A binder at this site must cover nonpolar side chains on the target's helices while accommodating the charged and polar groups around them and on a neighbouring loop. The target is the FAD assembly factor SdhE from Alphaproteobacteria, and the binder is a nanobody, numbered sequentially along its chain. All structures and binding outcomes here are computational predictions, and none has been measured.

Target sequence: MTVIPDSPDVVLRPKQKAVLFRAMRRTMSEVERIMQRFIAQELVHMDDVACDRFSELLNQSDADLWDWLTGIKTPPVSVNREDLHRLERYRRE

Starting nanobody: DVQLVESGGGLVQPGGSLRLSCAASESSFSGYLVAWYRQGPGEQRELVAVILGLNAKYYADSVKGRFTISRDNAKNMVYLLMSNLRPEDTAVYYCNRESYNPWGQGTQVTVSS

Initially, the nanobody's CDR1 and CDR2 cover the target's Leu20, Met24, Ile39, Ala40, Leu43 and Val44. CDR2 also reaches the target loop around Val10, while CDR3 lies near target Arg33 and Arg37. Below, substituted residues belong to the binder and their contact partners to the target. Each design is built on, and compared with, the running best.

Tyr32→Phe + Leu52→Ile changes a CDR1 residue grazing Ala40 and a CDR2 residue resting on Leu20 and Leu43. Computed binding is essentially unchanged, so the starting design stays. Phe32 finds no stable partner and Ile52 shifts onto Ala40, apparently trading one nonpolar contact for another.

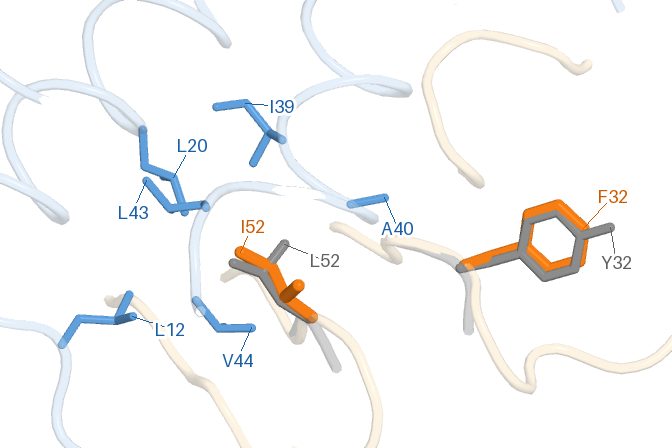
Leu52→Ile and Tyr32→Phe near target Leu20, Ala40 and Leu43, with old side chains gray, new ones orange and target residues blue. The close-ups each come from a single predicted structure, whose polar contacts are dashed; the text goes by what most predictions agree on, which may be fewer bonds.

In Tyr32→Lys + Leu54→Met, the tyrosine skims Ala40, while the leucine touches Val10 and Val44 and shares a backbone hydrogen bond with Val10. Computed binding goes up, making this the running best. Lys32 remains peripheral and Met54 keeps only Val44, so their contacts do not explain the gain, although binder Leu52 adds Ala40.

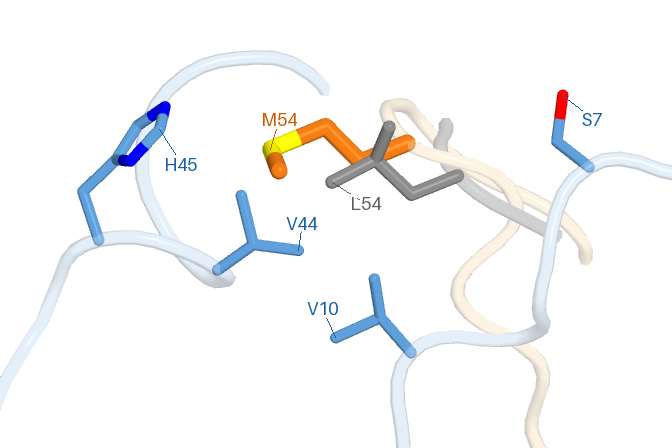
Leu54→Met beside target Val10 and Val44.

Gly31→Ile + Leu52→Asp replaces a glycine whose backbone hydrogen-bonds to Gln41 and a leucine against Leu20, Ala40 and Leu43. Computed binding goes down sharply, and no reliable complex is predicted. Burying a carboxylate among nonpolar groups is probably costly, though Ile31 may contribute.

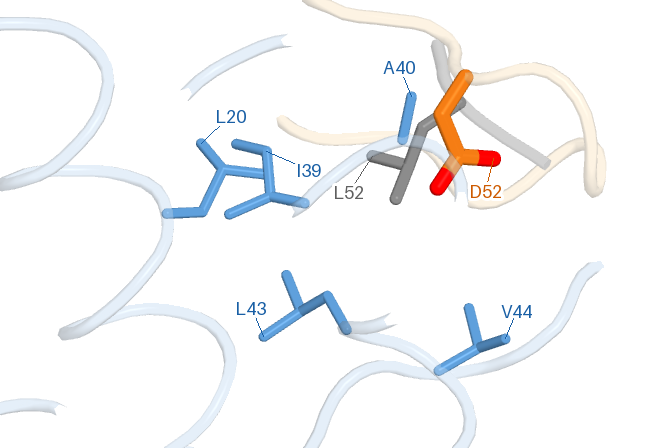
Leu52→Asp near target Leu20 and Leu43, laid onto the earlier pose.

Gly31→Phe + Leu33→Pro + Gly53→Ile + Glu98→Ser alters the glycines bonded to Gln41 and Ala40, the leucine on Met24, Gln36 and Ile39, and a salt bridge to Arg37. Computed binding drops steeply, leaving the pose uncertain. Proline may distort CDR1, but the four effects cannot be separated.

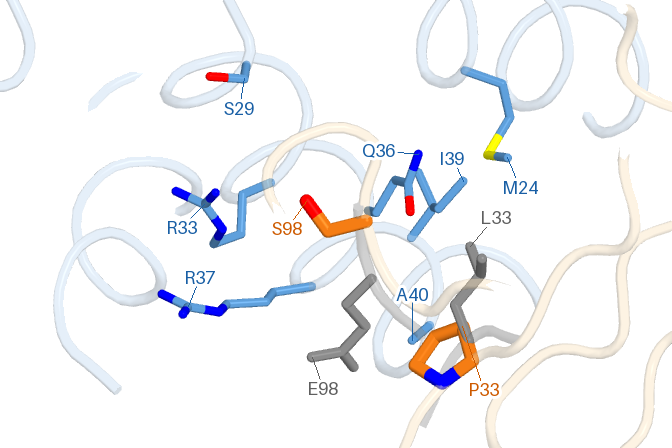
Leu33→Pro and Glu98→Ser near target Met24 and Arg37, laid onto the earlier pose.

Gly31→Asp + Gly53→Leu again changes the glycines whose backbones bond to Gln41 and Ala40. Computed binding holds about level, and the pair is not kept. Asp31 only brushes Gln41, while Leu53 reaches Val44, perhaps offsetting the lost hydrogen bonds.

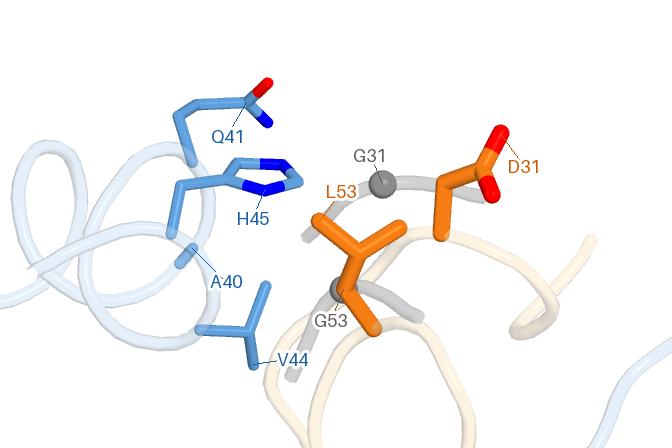
Gly53→Leu and Gly31→Asp beside target Gln41 and Val44.

Gly31→Pro + Val50→Lys affects the Gln41 bond and a valine lying on Leu20. A large fall in computed binding follows, with no dependable pose. Lysine would bring charge into a nonpolar contact, and proline restricts the backbone; either could be responsible.

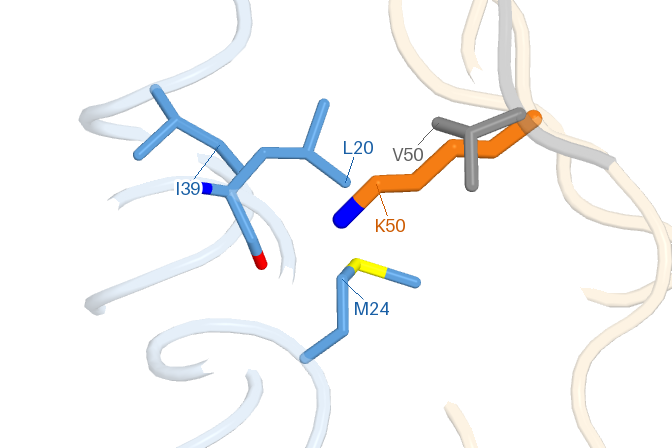
Val50→Lys near target Leu20 and Met24, laid onto the earlier pose.

Leu33→Trp + Ala35→Leu + Met54→Leu + Asn101→Ser changes the leucine on Met24, Gln36 and Ile39, the methionine on Val44, and residues grazing Met24 and Arg33. Computed binding goes far down, and the placement is unresolved. Enlarging two CDR1 side chains plausibly crowds the surface around Met24.

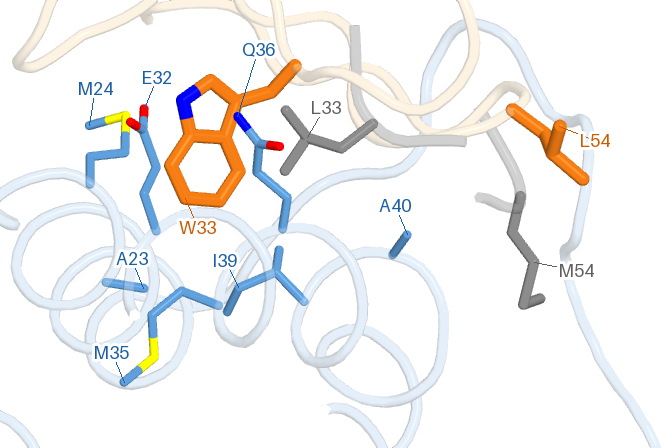
Leu33→Trp, shown with Met54→Leu, and target Met24, Gln36 and Ile39.

Leu33→Ile + Asn55→Glu exchanges that same leucine and an asparagine hydrogen-bonded to Asp9 and the Ser7 backbone. Computed binding declines heavily. Ile33 keeps Met24 and Gln36 but swaps Ile39 for Ala40, and Glu55 merely skims the loop. Lost hydrogen bonds and repulsion from Asp9 are plausible causes, as is isoleucine's different branching.

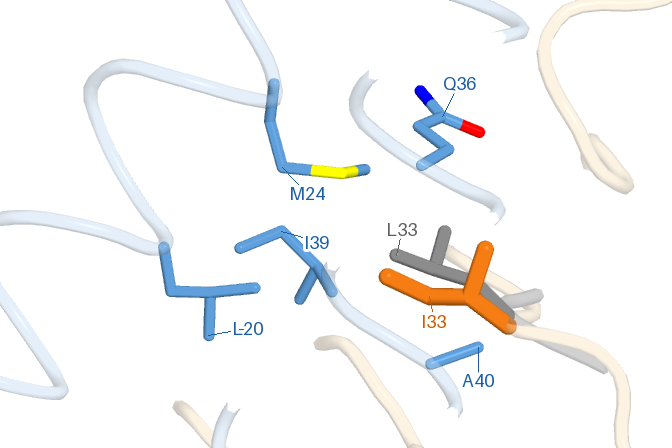
Leu33→Ile against target Met24, Gln36 and Ala40.

With Met54→Leu + Asn101→Thr, the outgoing residues lie on Val44 and at the edge of Arg33. Computed binding scarcely moves, and the running best stands. Leu54 still covers Val44 and Thr101 has no lasting contact, suggesting that either nonpolar chain serves at position 54.

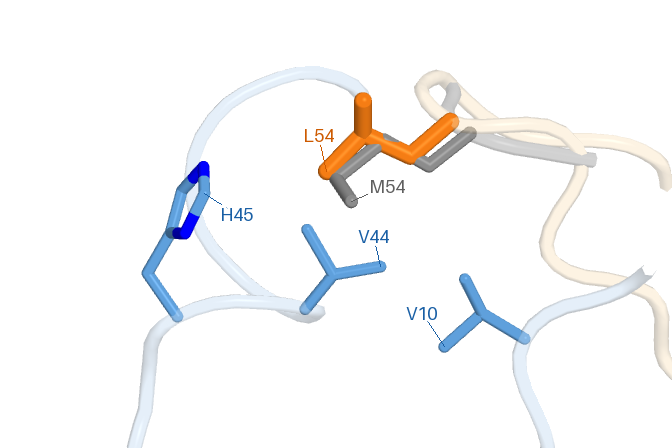
Met54→Leu beside target Val44.

Leu52→Ile + Gly53→Ile replaces the leucine on Leu20, Ala40 and Leu43 and the glycine bonded to Ala40. Computed binding goes up, and both substitutions are carried forward. Ile52 covers Ala40, Leu43 and Val44, while Ile53 meets Ala40, Gln41 and Val44. Binder Met54 gains a backbone bond to Val10, and binder Tyr58 reaches Phe21. Fuller coverage of the helix probably outweighs the lost salt bridge from binder Lys57 to Asp9.

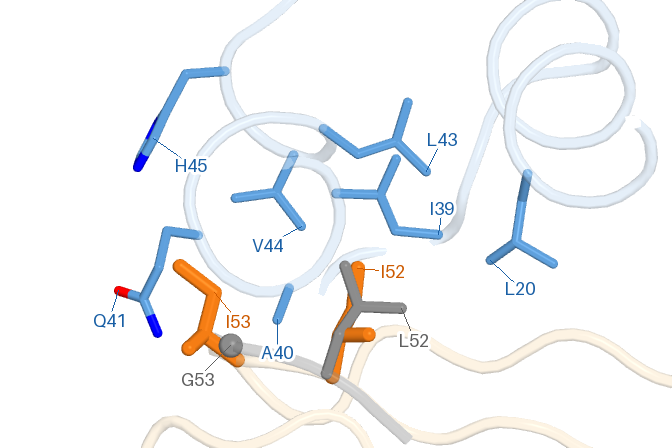
Leu52→Ile and Gly53→Ile against target Ala40, Leu43 and Val44.

Gly31→Phe + Leu33→His concerns the Gln41 bond and the leucine spanning Met24, Gln36, Ile39 and Ala40. Computed binding goes down greatly, without a trustworthy pose. A polar ring likely suits this mostly nonpolar patch poorly, and phenylalanine adds bulk where there was none.

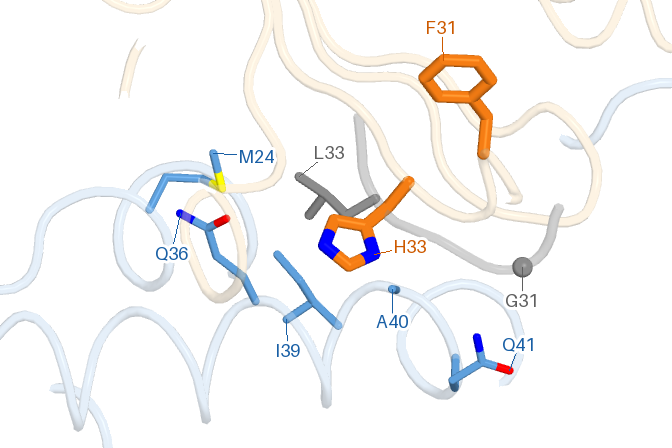
Leu33→His and Gly31→Phe near target Met24 and Gln41, laid onto the earlier pose.

Ile53→Ser + Tyr58→Leu + Glu98→Asp + Tyr100→Gln alters the isoleucine on Ala40, Gln41 and Val44, the tyrosine on Lys17, Leu20 and Phe21, the glutamate on Arg37, and a tyrosine without steady partners. Computed binding goes down. Leu58 and Asp98 retain their partners and Gln100 stays free, but Ser53 loses hold of the helix. Reduced nonpolar coverage at 53, and perhaps 58, may explain the decline.

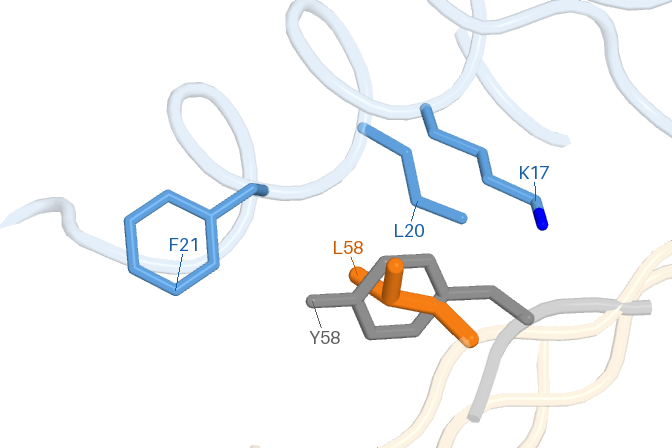
Tyr58→Leu beside target Lys17, Leu20 and Phe21.

Gly31→Leu + Ile52→Phe changes the glycine at Gln41 and the isoleucine on Ala40, Leu43 and Val44. The loss in computed binding is large. Leu31 forfeits the hydrogen bond, while Phe52 adds Leu12, Leu20 and Ile39. Binder Val50 leaves Leu20 and binder Ala56 leaves Val10, so the ring may gain its contacts by displacing its neighbours.

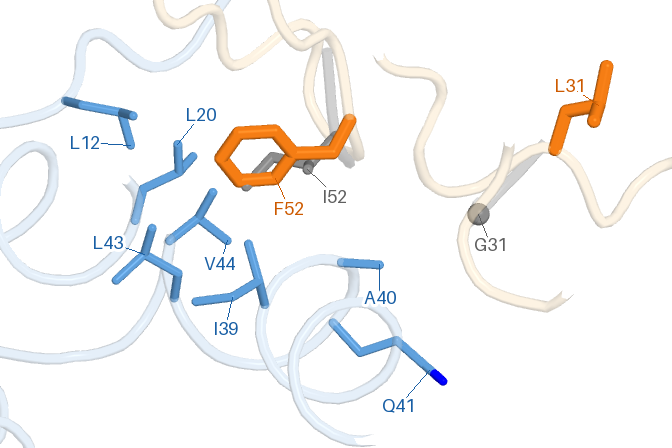
Ile52→Phe and Gly31→Leu with target Leu20, Ile39 and Gln41.

Ile52→Leu + Met54→Leu + Tyr58→Leu + Glu98→Asp involves the same isoleucine, the methionine on Val10, the tyrosine on Lys17, Leu20 and Phe21, and the glutamate on Arg37. Computed binding goes down. Leu54 and Leu58 preserve their contacts, but Leu52 holds only Ile39 and Asp98 loosens from Arg37. Thinner packing at 52 or the missing ring at 58 could account for this.

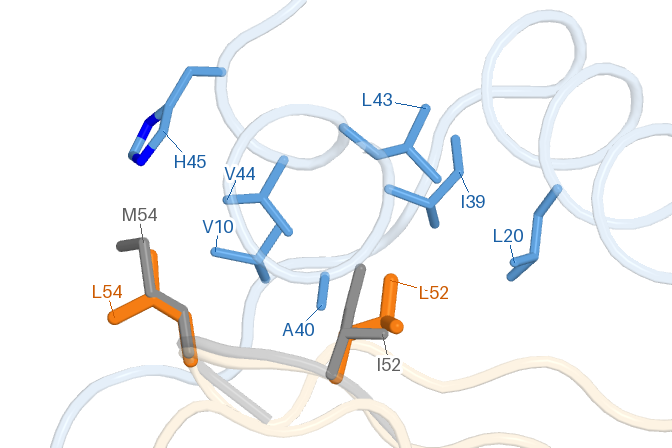
Ile52→Leu and Met54→Leu near target Val10, Ile39 and Val44.

Glu98→Asp + Ser99→Gly + Tyr100→Glu + Asn101→Thr rewrites CDR3, where the glutamate touches Arg37, the serine hydrogen-bonds to Glu32 and Gln36, and the other two lack stable contacts. Computed binding goes up, giving a new running best. Asp98 stays on Arg37, Gly99 keeps the backbone bond to Gln36, and Glu100 and Thr101 graze Arg33. Extra negative charge near the arginines may help, though the contacts alone do not explain the rise.

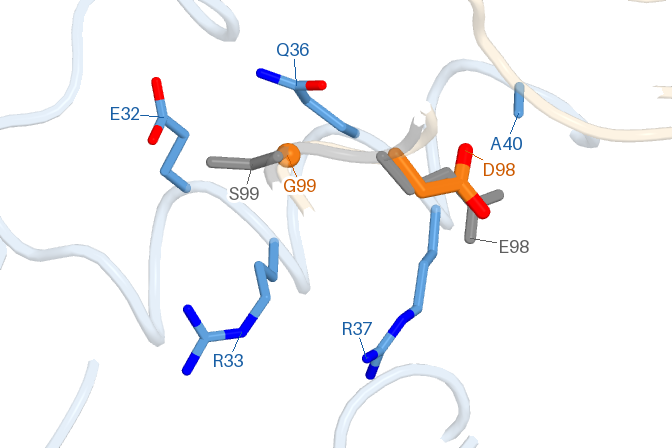
Glu98→Asp and Ser99→Gly near target Glu32, Gln36 and Arg37.

Lys32→Arg + Leu33→Phe + Asn55→Tyr + Asp98→Ile replaces the lysine skimming Ala40, the leucine between Met24 and Ala40, and the partners of Asp9 and Arg37. Computed binding falls a long way, and no convincing pose emerges. Crowding at 33 and the loss of two polar partners are both plausible causes.

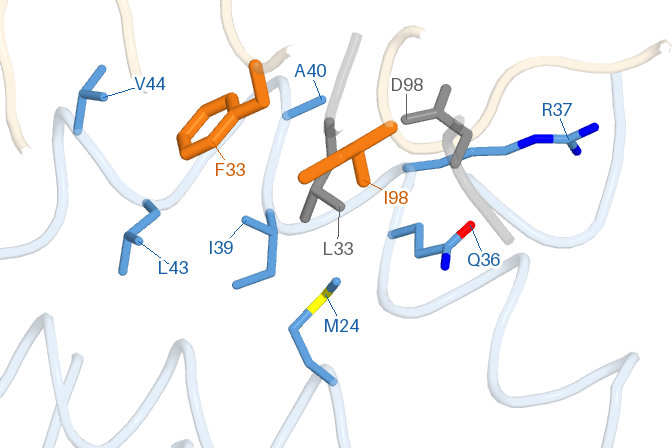
Leu33→Phe and Asp98→Ile with target Met24, Arg37 and Ile39.

Ala35→Ile + Ala56→Trp enlarges one alanine just reaching Met24 and another against Val10 and Leu12. Computed binding goes down markedly. The nanobody docks differently, with Ile35 on Met24 and Trp56 on Val10, Leu20, Ile39 and Ala40, suggesting that the earlier arrangement lacks room for this bulk.

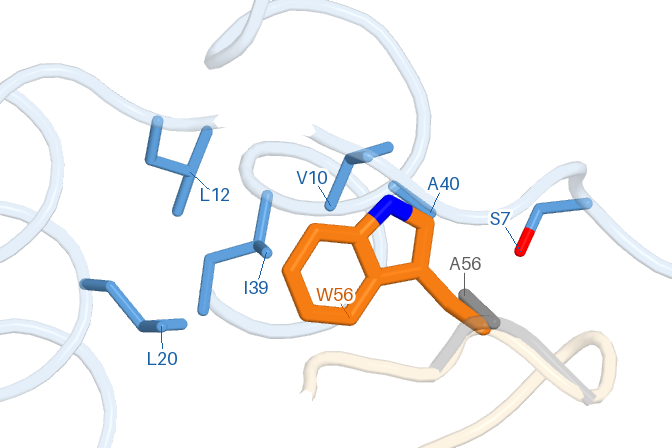
Ala56→Trp near target Val10, Leu20 and Ile39, with the old binder laid onto the new pose.

Leu33→Tyr + Met54→Trp puts rings in place of the leucine between Met24 and Ala40 and the methionine on Val10. Computed binding is much lower, and the docking is indeterminate. Either ring may be too large for its space.

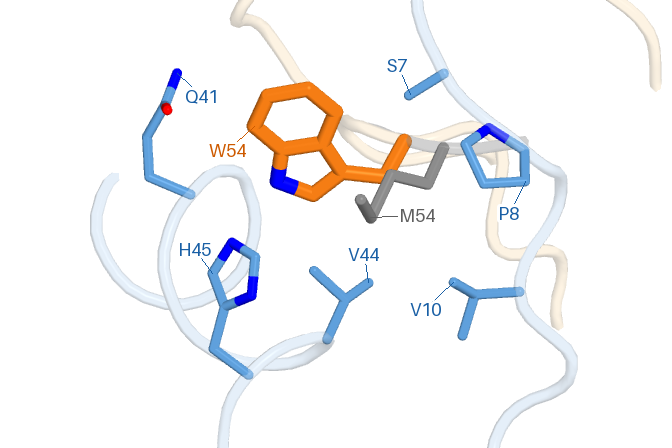
Met54→Trp near target Val10 and Val44, laid onto the earlier pose.

Ala35→Asp + Ile52→Pro + Asn96→Thr + Gly99→Pro changes residues grazing Met24 and Gln36, the isoleucine on Ala40, Leu43 and Val44, and the glycine bonded to Gln36. Computed binding goes down severely, with no credible pose. The prolines may deform two loops, and aspartate places charge beside Met24.

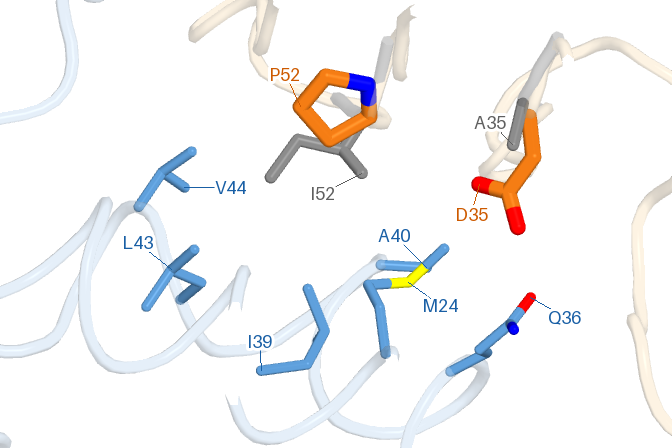
Ile52→Pro and Ala35→Asp near target Met24 and Leu43, laid onto the earlier pose.

The best design overall carries Tyr32→Lys + Leu52→Ile + Gly53→Ile + Leu54→Met + Glu98→Asp + Ser99→Gly + Tyr100→Glu + Asn101→Thr. Its computed binding is far above that of the start, and its interface is predicted with confidence.

Final nanobody: DVQLVESGGGLVQPGGSLRLSCAASESSFSGKLVAWYRQGPGEQRELVAVIIIMNAKYYADSVKGRFTISRDNAKNMVYLLMSNLRPEDTAVYYCNRDGETPWGQGTQVTVSS

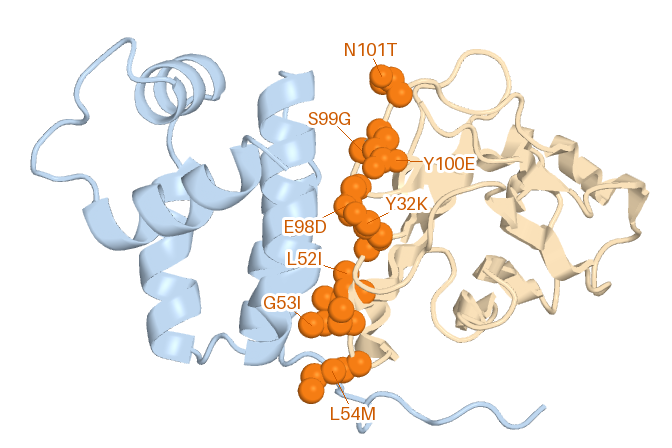
The final complex, with the target pale blue, the binder pale orange and side chains that differ from the start as orange spheres.

For this target, the predictions favor medium-sized aliphatic side chains at the centre of the interface: binder Leu33 across target Met24, Gln36, Ile39 and Ala40, binder Val50 on target Leu20, and isoleucines at 52 and 53 around target Val44. Binder Tyr58 extends the cover to target Phe21. Along the target's Asp9–Leu12 loop, they favor methionine or leucine at binder position 54, a hydrogen-bonding asparagine at 55 and a small alanine at 56. Binder Gly31 and Gly99 provide backbone bonds to target Gln41 and Gln36, and an acidic CDR3 appears to suit the target's arginines.

The predictions argue against replacing binder Leu33, placing bulky nonpolar residues at 31, 35 or 56, putting charge at 50 or 52 or a ring at 52, and introducing proline at the contacts. Because substitutions always came in groups, these preferences are inferred from patterns across designs.